Mutating an antibody Fv against a putative pterin-4-alpha-carbinolamine dehydratase

The target is a putative pterin-4-alpha-carbinolamine dehydratase from Actinomycetota: MSTPEGWREEDDALVREFELASFPAAIAFVSCVAELAERENHHPDIDIRYRRVTVRWTTHSEGGVTERDREMASRTSACEPT

The starting Fv is: VH: QVQLVQSGAEVRKPGASVTVSCKTSGYNILDQAIVWVRQAPGQGLEWMGVILPIFGVSYFAQKFKGRVTLTRDTSTSTVFMELSSLRSDDTAIYYCARDFSDSPYGIFLASLGFWGQGTLVTVSS VL: DIVMTQSPLSLPVTPGEAASISCRSSQSLLDSNGNNYLDWYLQKPGQSPQLLIYLASNRFTGVPHRFSGSGSGTEFTLKISRVEAEDVGVYYCMQGNFDPTFGQGTKVEIK

Co-folded model of the target and the binder:
């Protein structure tokens, strides 16, 4: 329903940038997102620039953001290391 | 043969810190996550957190955030759990555990097939 | 946090009887590939927990065939077709679809 906290809607996708503490932390974060994507058979676009990771969720077959994308965005945020 | 062997029992006063070690063998420590679970006397199991040794990155249950630190020493194939600001209700047996499979993902697919023997930590004044 | 609720909490059984333990999740544990992220563990007296069932219905290596898991989504069941004396202990369900959480445990005893 609503855009998940920390995410913005841009060009028919949910987008968020994550700044991780280190490059290994960025890769661990991406690995967590990859596991979620495989479990749900729904995959984001991921851009990794050193410690900055940009994640983009959309449903291409629906031509934009769906409730499924909102759920995945929320779960992506939980992949940030504590 | 995967084995997880933990350090011995500990006694601490409230406000102190404790470190429990978990020495791994039978696999490369960098290949799998290590989960920490605790059990207070007469109580159920409680998931505390996980470390990914290859990255040195950890995730914690909200209850333990800020009090638990997980580290590893790859040269000795050992993971360490430190719990700080101890309270009497931290008295528990602490377990390290690992996913049974060789899955590269470990965090969300962890079905804990290998367990350490447990370490009793007693916090008393 | 996902709450896992087990019932019963105490289950006295006669050897040779069937036993059934239920576990309910506050949210669905089913993913888009049809996997349910629900495990069952047994903790025998004085021992570390041991894995019995993973992904709701898969028996872990070496677990006797009298143990079976079933269920999907929010409701799951562990069945023991014929309880033996060695099956006494506390049974826990655990979900792994979110930040992992355990049920309260079900103590199985011989009466």
């Amino acid at each position: 329903m609503s855009t998940p906290e920390g995410w913005r809607e841009e060009d028919d996708a949910l987008v968020r940038e994550f700044e991780l503490a280190s490059f290994p932390a960025a890769i661990a974060f991406v690995s967590c997102v990859a596991e979620l994507a495989e479990r749900e058979n729904h995959h984001p676009d991921i851009d990794i620039r050193y410690r900055r990771v940009t994640v983009r969720w959309t449903t291409h077959s629906e031509g934009g953001v769906t409730e499924r994308d909102r759920e995945m965005a929320s779960r992506t945020s939980a992949c940030e290391p504590t | 043969q995967v084995q997880l062997v933990q350090s011995g029992a500990e006694v601490r006063k409230p406000g102190a810190s404790v470190t429990v070690s978990c020495k791994t063998s039978g696999y490369n420590i960098l290949d799998q996550a290590i989960v920490w679970v605790r059990q207070a006397p007469g109580q159920g199991l409680e998931w505390m957190g996980v470390i990914l040794p290859i990255f040195g990155v950890s995730y914690f249950a909200q209850k333990f955030k800020g009090r638990v630190t997980l580290t590893r020493d790859t040269s000795t194939s050992t993971v360490f759990m430190e719990l700080s600001s101890l309270r009497s209700d931290d008295t528990a047996i602490y377990y390290c555990a690992r996913d049974f499979s060789d899955s590269p993902y470990g965090i969300f697919l962890a079905s804990l097939g290998f367990w350490g023997q447990g370490t009793l930590v007693t916090v008393s004044s | 946090d996902i709450v896992m609720t087990q019932s019963p909490l105490s289950l006295p059984v006669t050897p040779g009887e069937a036993a059934s333990i239920s576990c309910r999740s506050s949210q669905s544990l089913l993913d888009s590939n049809g996997n349910n992220y629900l495990d069952w563990y047994l903790q025998k007296p004085g021992q570390s927990p041991q894995l019995l069932i993973y992904l709701a219905s898969n028996r872990f290596t070496g677990v006797p065939h009298r143990f079976s898991g079933s269920g999907s989504g929010t409701e799951f069941t562990l069945k023991i077709s014929r309880v033996e004396a060695e099956d006494v202990g506390v049974y826990y369900c655990m979900q792994g679809n979110f930040d992992p959480t355990f049920g309260q445990g079900t103590k199985v005893e011989i009466k």

The site is mostly helical, spanning target Pro24 to Asn41 and Arg75 to the terminal Thr82, with each chain numbered sequentially. At the start, CDR-H2 lies against target Pro24, Ala28 and the tail, CDR-H3 meets Cys32 and Glu35, and the light chain gathers around Arg39 and Glu40. Every structure and outcome here is computed, with no binding measurement behind it.

1. Heavy F108W/light N97L scores below the starting design. Heavy Phe108 originally rests against target Cys32 and Glu35, and light Asn97 hydrogen-bonds to target Arg39. The mutant cannot be placed reliably, so crowding by the larger ring and loss of the polar amide are only possible explanations.

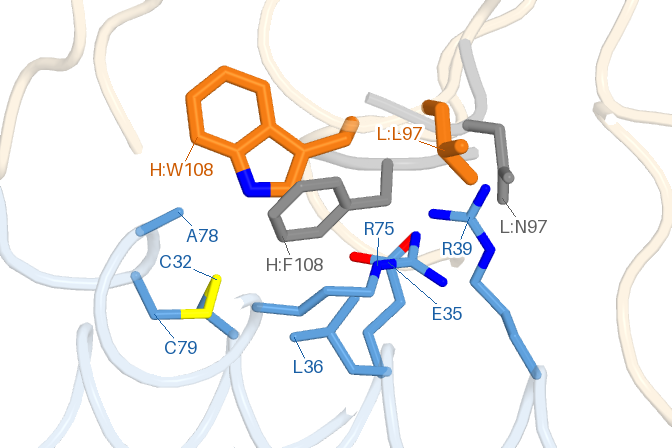
Heavy F108W/light N97L overlaid on the starting pose near target Cys32, Glu35 and Arg39, with old side chains gray, new ones orange and target residues blue. Each close-up shows one of several predicted models, with close polar atoms joined by dashes; the text counts only contacts that most of the models share.

2. With light D31W/F98W, the modelled interaction gets stronger, and this design becomes the current lead. Light Asp31 lay against target Arg39 alone, whereas Trp31 also covers Leu36, Glu40 and Arg75. Light Phe98 only grazed target Arg75, while Trp98 reaches Cys32 and Leu36. The broad indoles plausibly bury nonpolar helix surface and the aliphatic stems of charged residues, though their contributions cannot be separated here.

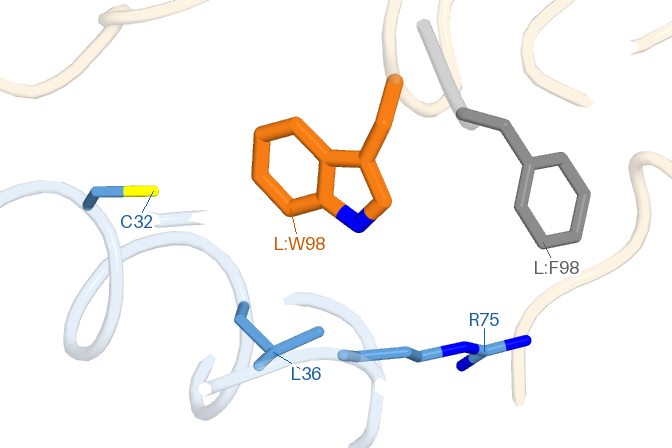
Light F98W beside target Cys32, Leu36 and Arg75.

3. Heavy I54K/light G96Y is computed to be unfavorable. In the lead, heavy Ile54 has no persistent target contact, and light Gly96 bonds to target Arg39 through its backbone. Tyrosine could in principle keep that bond, and without a dependable pose the decline is unexplained.

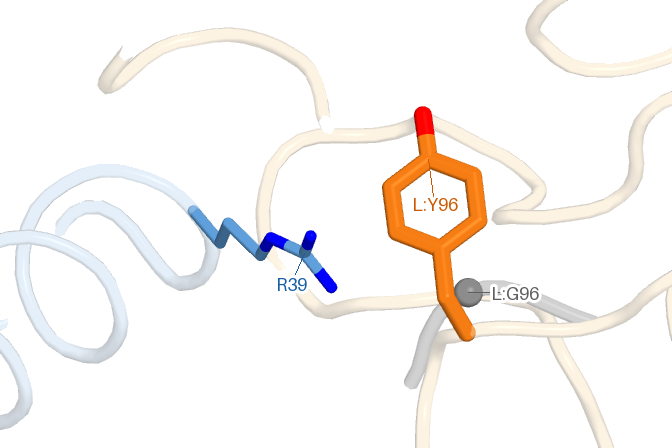
Light G96Y overlaid on the lead's pose at target Arg39.

4. Light N33Y/Y37K scores far below the current lead. Light Asn33 and Tyr37 both sit against target Arg39, and Asn33 adds a backbone-to-backbone hydrogen bond. The new arrangement is uncertain, but lysine may be repelled by the arginine while offering none of the ring's flat surface.

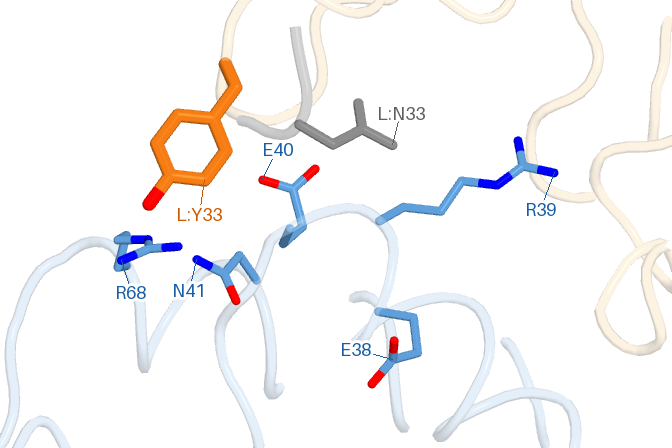
Light N33Y with target Glu38 to Asn41 and Arg68.

5. For light W31E/N97D, the predicted effect is negative. Light Trp31 spans target Leu36, Arg39, Glu40 and Arg75, whereas light Asn97 only brushes Arg39. Acids might seem natural partners for arginines, yet no reliable pose emerges. Losing the indole and putting negative charge near target Glu40 may outweigh any attraction.

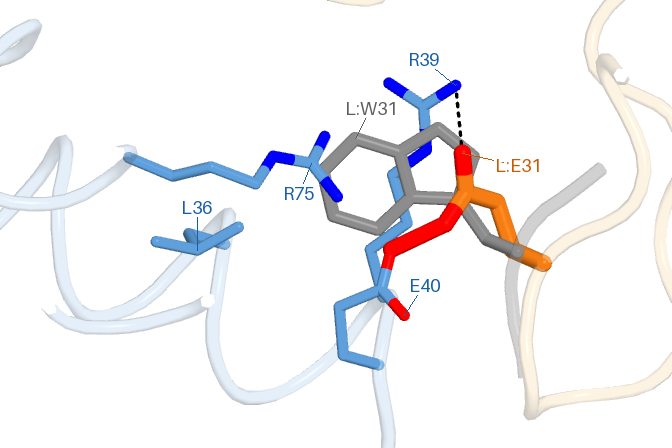
Light W31E among target Leu36, Arg39, Glu40 and Arg75.

6. Heavy S58K/I107K with light Y37I makes the modelled interaction much weaker. Heavy Ser58 skims the target's tail, heavy Ile107 skims Glu35, and light Tyr37 leans on Arg39. The mutant's placement is unclear, so the cost could come from the added charges, the missing ring or both.

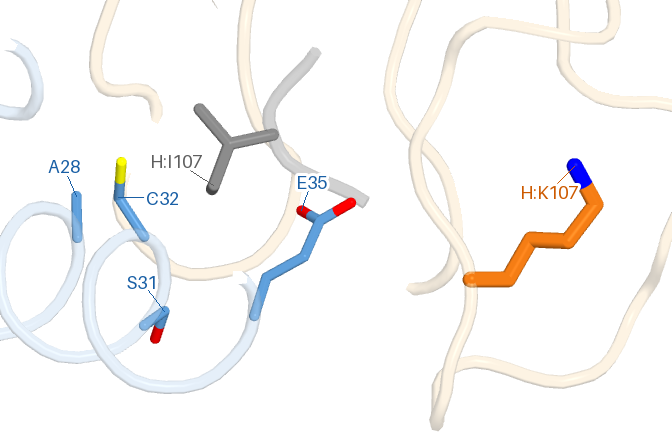
Heavy I107K superposed on the lead near target Ala28, Ser31, Cys32 and Glu35.

7. Heavy Y105R/light N33E is computed to be strongly unfavorable. The charges look complementary, since heavy Tyr105 lies at the edge of target Glu35 and light Asn33 holds target Arg39. No trustworthy pose supports either salt bridge, however, and local fit may matter more here than opposite charge.

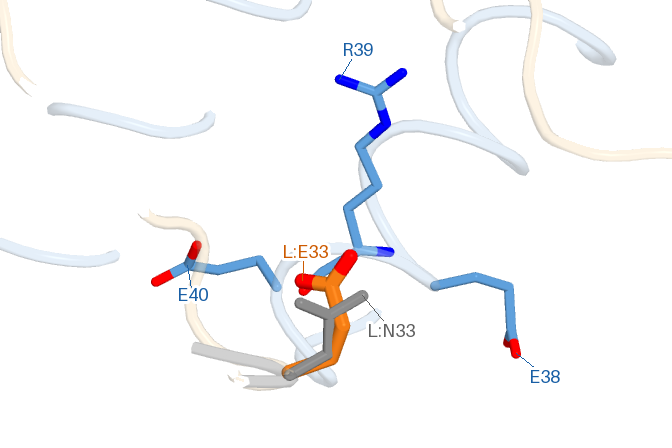
Light N33E superposed on the lead beside target Glu38, Arg39 and Glu40.

8. Light Y37W on its own scores below the current lead. Tryptophan rests on target Arg39 as tyrosine did, and heavy Leu109 gains contact with that arginine. The contacts do not explain the loss, though tyrosine's shape or hydroxyl may suit the space better.

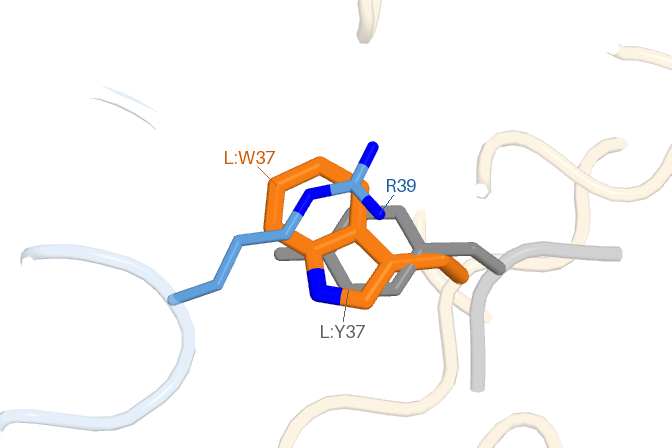
Light Y37W next to target Arg39.

9. Heavy F55A with light G96Y/D99L has a positive predicted effect and becomes the current lead. Heavy Ala55 keeps target Pro24 but gives up Ile27 and Ala28. Light Tyr96 retains the backbone bond to target Arg39, and light position 99 makes no steady contact before or after. Elsewhere, heavy Leu109 and the light Asn97 backbone engage target Arg39, and light Trp98 reaches target Cys79. The Fv may be settling differently, although no single mutation can take the credit. G96Y, also present in design 3, is evidently tolerated in this company.

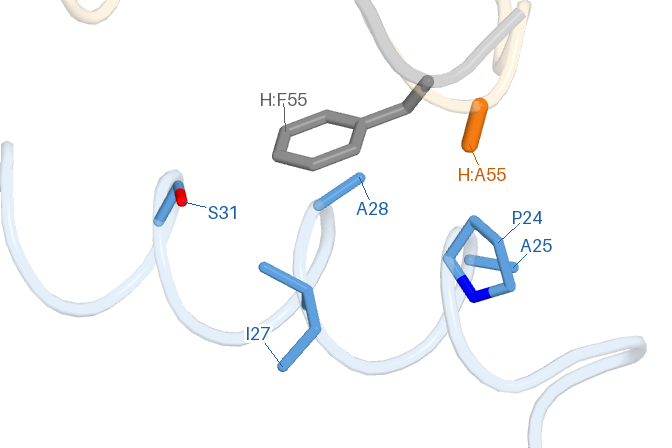
Heavy F55A facing target Pro24, Ala25, Ile27, Ala28 and Ser31.

10. Heavy N28T scores about level with the current lead and is not kept. Neither side chain at this CDR-H1 position engages the target steadily, which fits a neutral result.

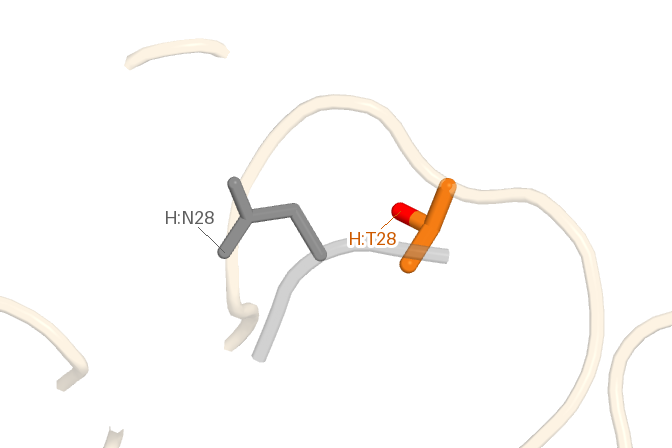
Heavy N28T, with the earlier binder laid onto the new pose and no target residue close enough to draw.

11. With light Y37H, the modelled interaction gets much weaker. Light Tyr37 lay against target Arg39, and the histidine variant has no well-defined pose. This isolated change suggests that a smaller, more polar ring is a poor substitute beside the arginine.

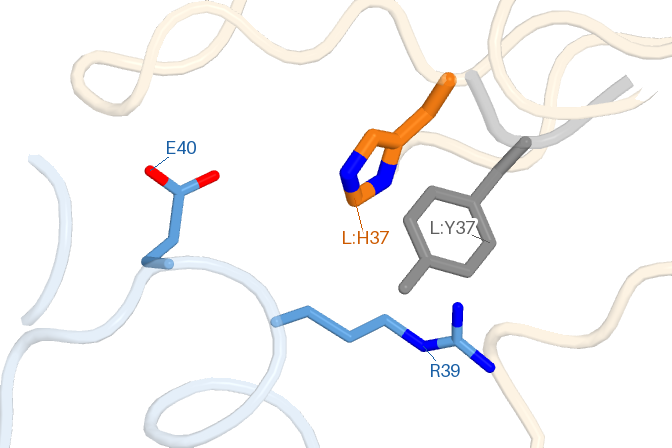
Light Y37H near target Arg39 and Glu40.

12. Heavy I54K scores above the current lead and replaces it. Lysine, like isoleucine, only grazes target Pro24, and heavy Leu109 loses its packing against target Arg39, so the contacts offer no clear reason. The same mutation was part of design 3, a reminder that a pair's result need not hold for one member in another background.

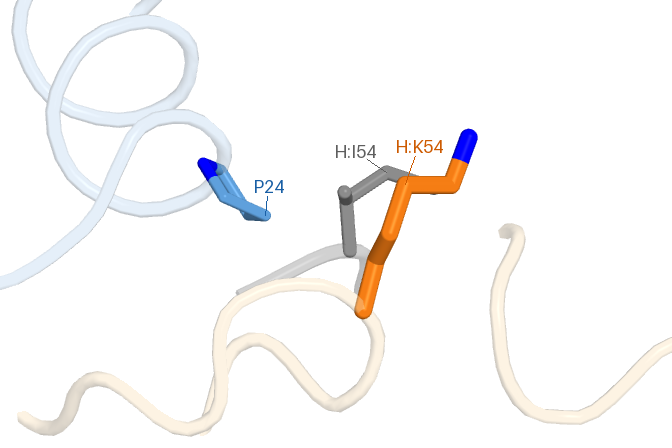
Heavy I54K beside target Pro24.

13. Heavy N28T/Q32R/A110G is computed to be roughly neutral, so the lead stands. None of these positions holds the target before or after. Heavy Ser103 and Tyr105 pick up target Glu35, while light Trp98 trades packing on target Cys79 for a hydrogen bond to the Ala78 backbone, with no evident net benefit.

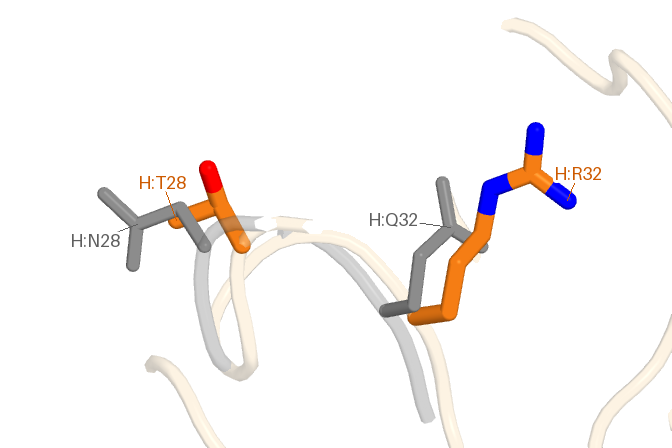
Heavy N28T/Q32R, with no target residue close enough to draw.

14. Light W98S leaves the modelled interaction about unchanged and is not carried forward. Light Trp98 covers target Leu36, Ala78 and Cys79, whereas serine hardly reaches Arg75. The light Asn97 bond to target Arg39 also goes, but new contacts from heavy Phe60 to target Thr82 and heavy Leu109 to Arg39 may compensate. This indole seems dispensable, hinting that light Trp31 mattered more in design 2.

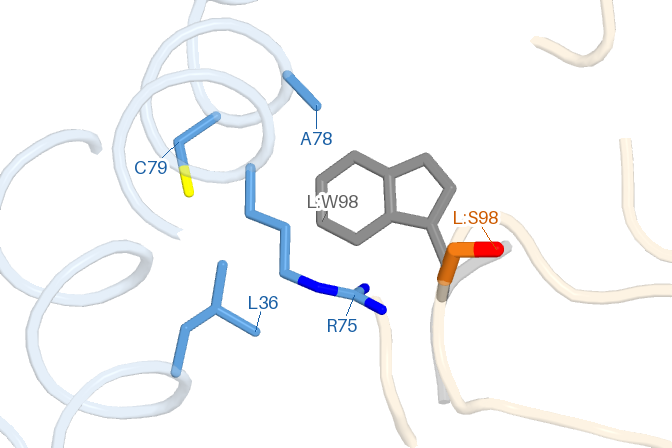
Light W98S with target Leu36, Arg75, Ala78 and Cys79.

15. For heavy L109V with light N33H/Y37N, the predicted effect is strongly negative. Heavy Val109 meets target Glu35 more fully than leucine did, and heavy Tyr59 and Tyr105 gain contacts too. However, light His33 leaves target Arg39 for Asn41, light Asn37 scarcely reaches Arg39, and the bonds from light Ser32 to Glu40 and light Asn97 to Arg39 disappear. Extra heavy-chain packing apparently cannot make up for loosening this cluster.

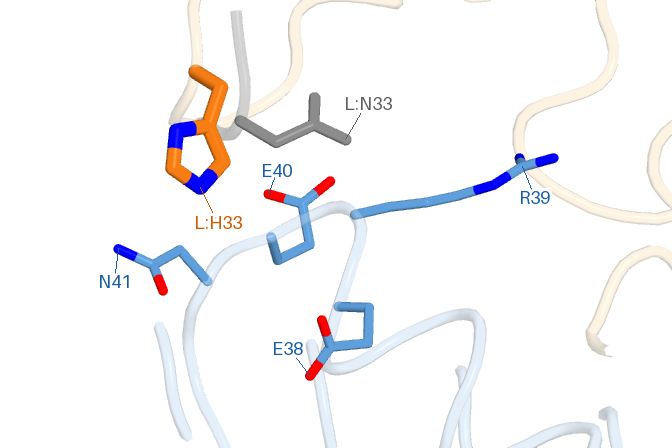
Light N33H alongside target Glu38 to Asn41.

16. Heavy S58Q/F108T with light S32H scores far below the current lead. In the lead, heavy Ser58 bonds through its backbone to target Thr82, heavy Phe108 covers target Cys32, and light Ser32 hydrogen-bonds with target Arg39, Glu40 and Asn41. The mutations could disturb any of these patches, and the pose is too uncertain to say which.

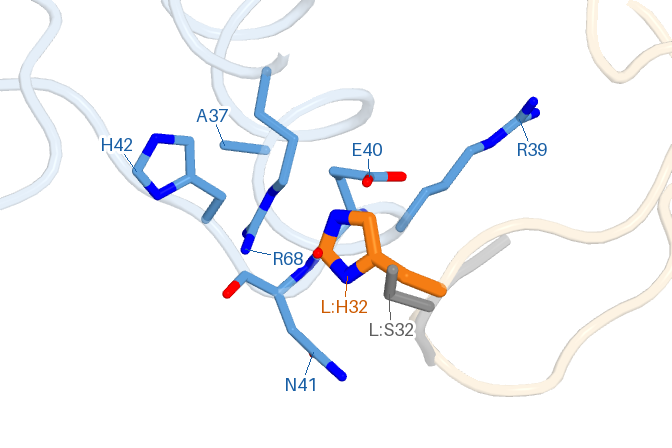
Light S32H overlaid on the lead's pose near target Arg39, Glu40, Asn41 and Arg68.

17. Light W31F/Y37F/Y96M is computed to be highly unfavorable. Light Phe31 keeps target Arg39 but loses Leu36, Glu40 and Arg75. Light Phe37 still meets Arg39, while Met96 lacks the backbone bond that Tyr96 made to it. Light Ser32 also stops packing against target Glu40, though heavy Leu109 regains Arg39. Reduced coverage and the lost bond are plausible causes, and the missing hydroxyl at light 37 may contribute.

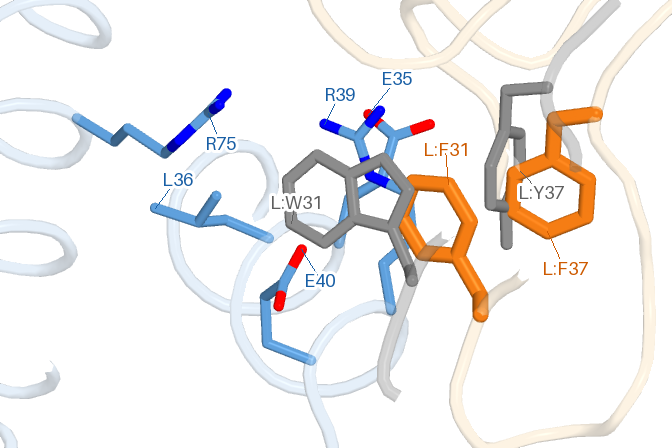
Light W31F/Y37F with target Glu35, Leu36, Arg39, Glu40 and Arg75.

18. Heavy L52Y with light S32F/Y37L gives a much weaker modelled interaction. Heavy Leu52 only brushes target Ala28, while light Ser32 and Tyr37 belong to the cluster around target Arg39. No convincing pose is found, but phenylalanine may crowd the serine's polar niche, and leucine removes the ring beside the arginine.

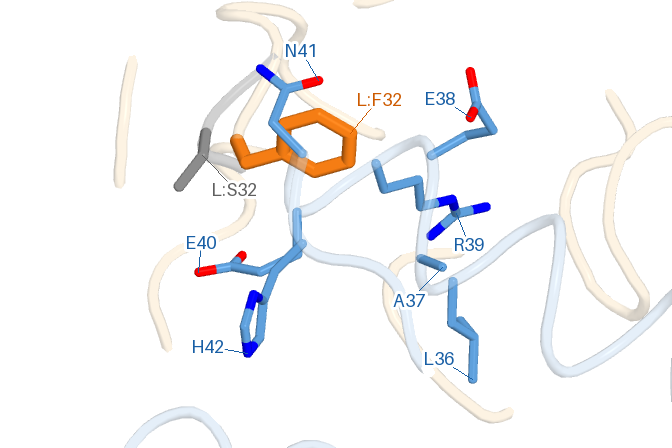
Light S32F overlaid on the lead's pose along target Leu36 to His42.

The best overall is design 12, which carries heavy I54K/F55A and light D31W/G96Y/F98W/D99L. It scores far above the start, with a moderately confident predicted interface. Its sequence is: VH: QVQLVQSGAEVRKPGASVTVSCKTSGYNILDQAIVWVRQAPGQGLEWMGVILPKAGVSYFAQKFKGRVTLTRDTSTSTVFMELSSLRSDDTAIYYCARDFSDSPYGIFLASLGFWGQGTLVTVSS VL: DIVMTQSPLSLPVTPGEAASISCRSSQSLLWSNGNNYLDWYLQKPGQSPQLLIYLASNRFTGVPHRFSGSGSGTEFTLKISRVEAEDVGVYYCMQYNWLPTFGQGTKVEIK

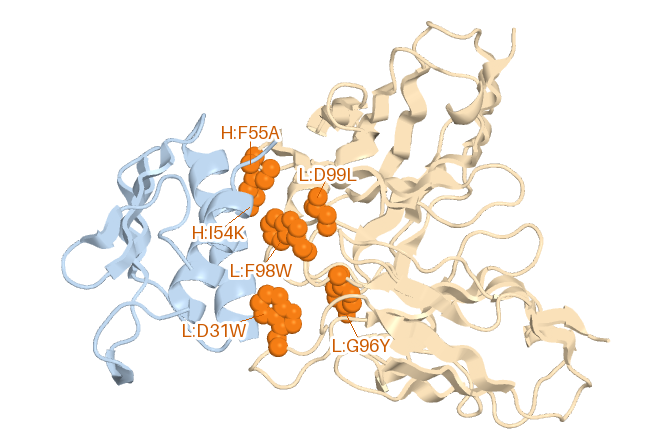
The whole final complex, with the target pale blue, the binder pale orange and side chains that differ from the start as orange spheres.

The predictions favor a light chain that wraps target Arg39 and Glu40 in aromatic surface and hydrogen bonds. That means a broad tryptophan at light 31, small polar residues at 32 and 33, tyrosine at 37, and backbone bonds from 96 and 97. The case for Tyr37 is clearest because single mutations test it, while the other preferences rest on contacts and combined changes. On the heavy chain, nonpolar Val57 and aromatic Tyr59 meet the target's tail, the Ser58 backbone bonds to Thr82, and aromatic Tyr105 and Phe108 cover target Ala34 and Cys32. Lysine is favored at heavy 54 in the final background, and heavy 55 and light 98 tolerate small side chains. The predictions argue against replacing light Tyr37, shrinking light Trp31, enlarging light Ser32 or Asn33, and trading established packing for charges that merely look complementary.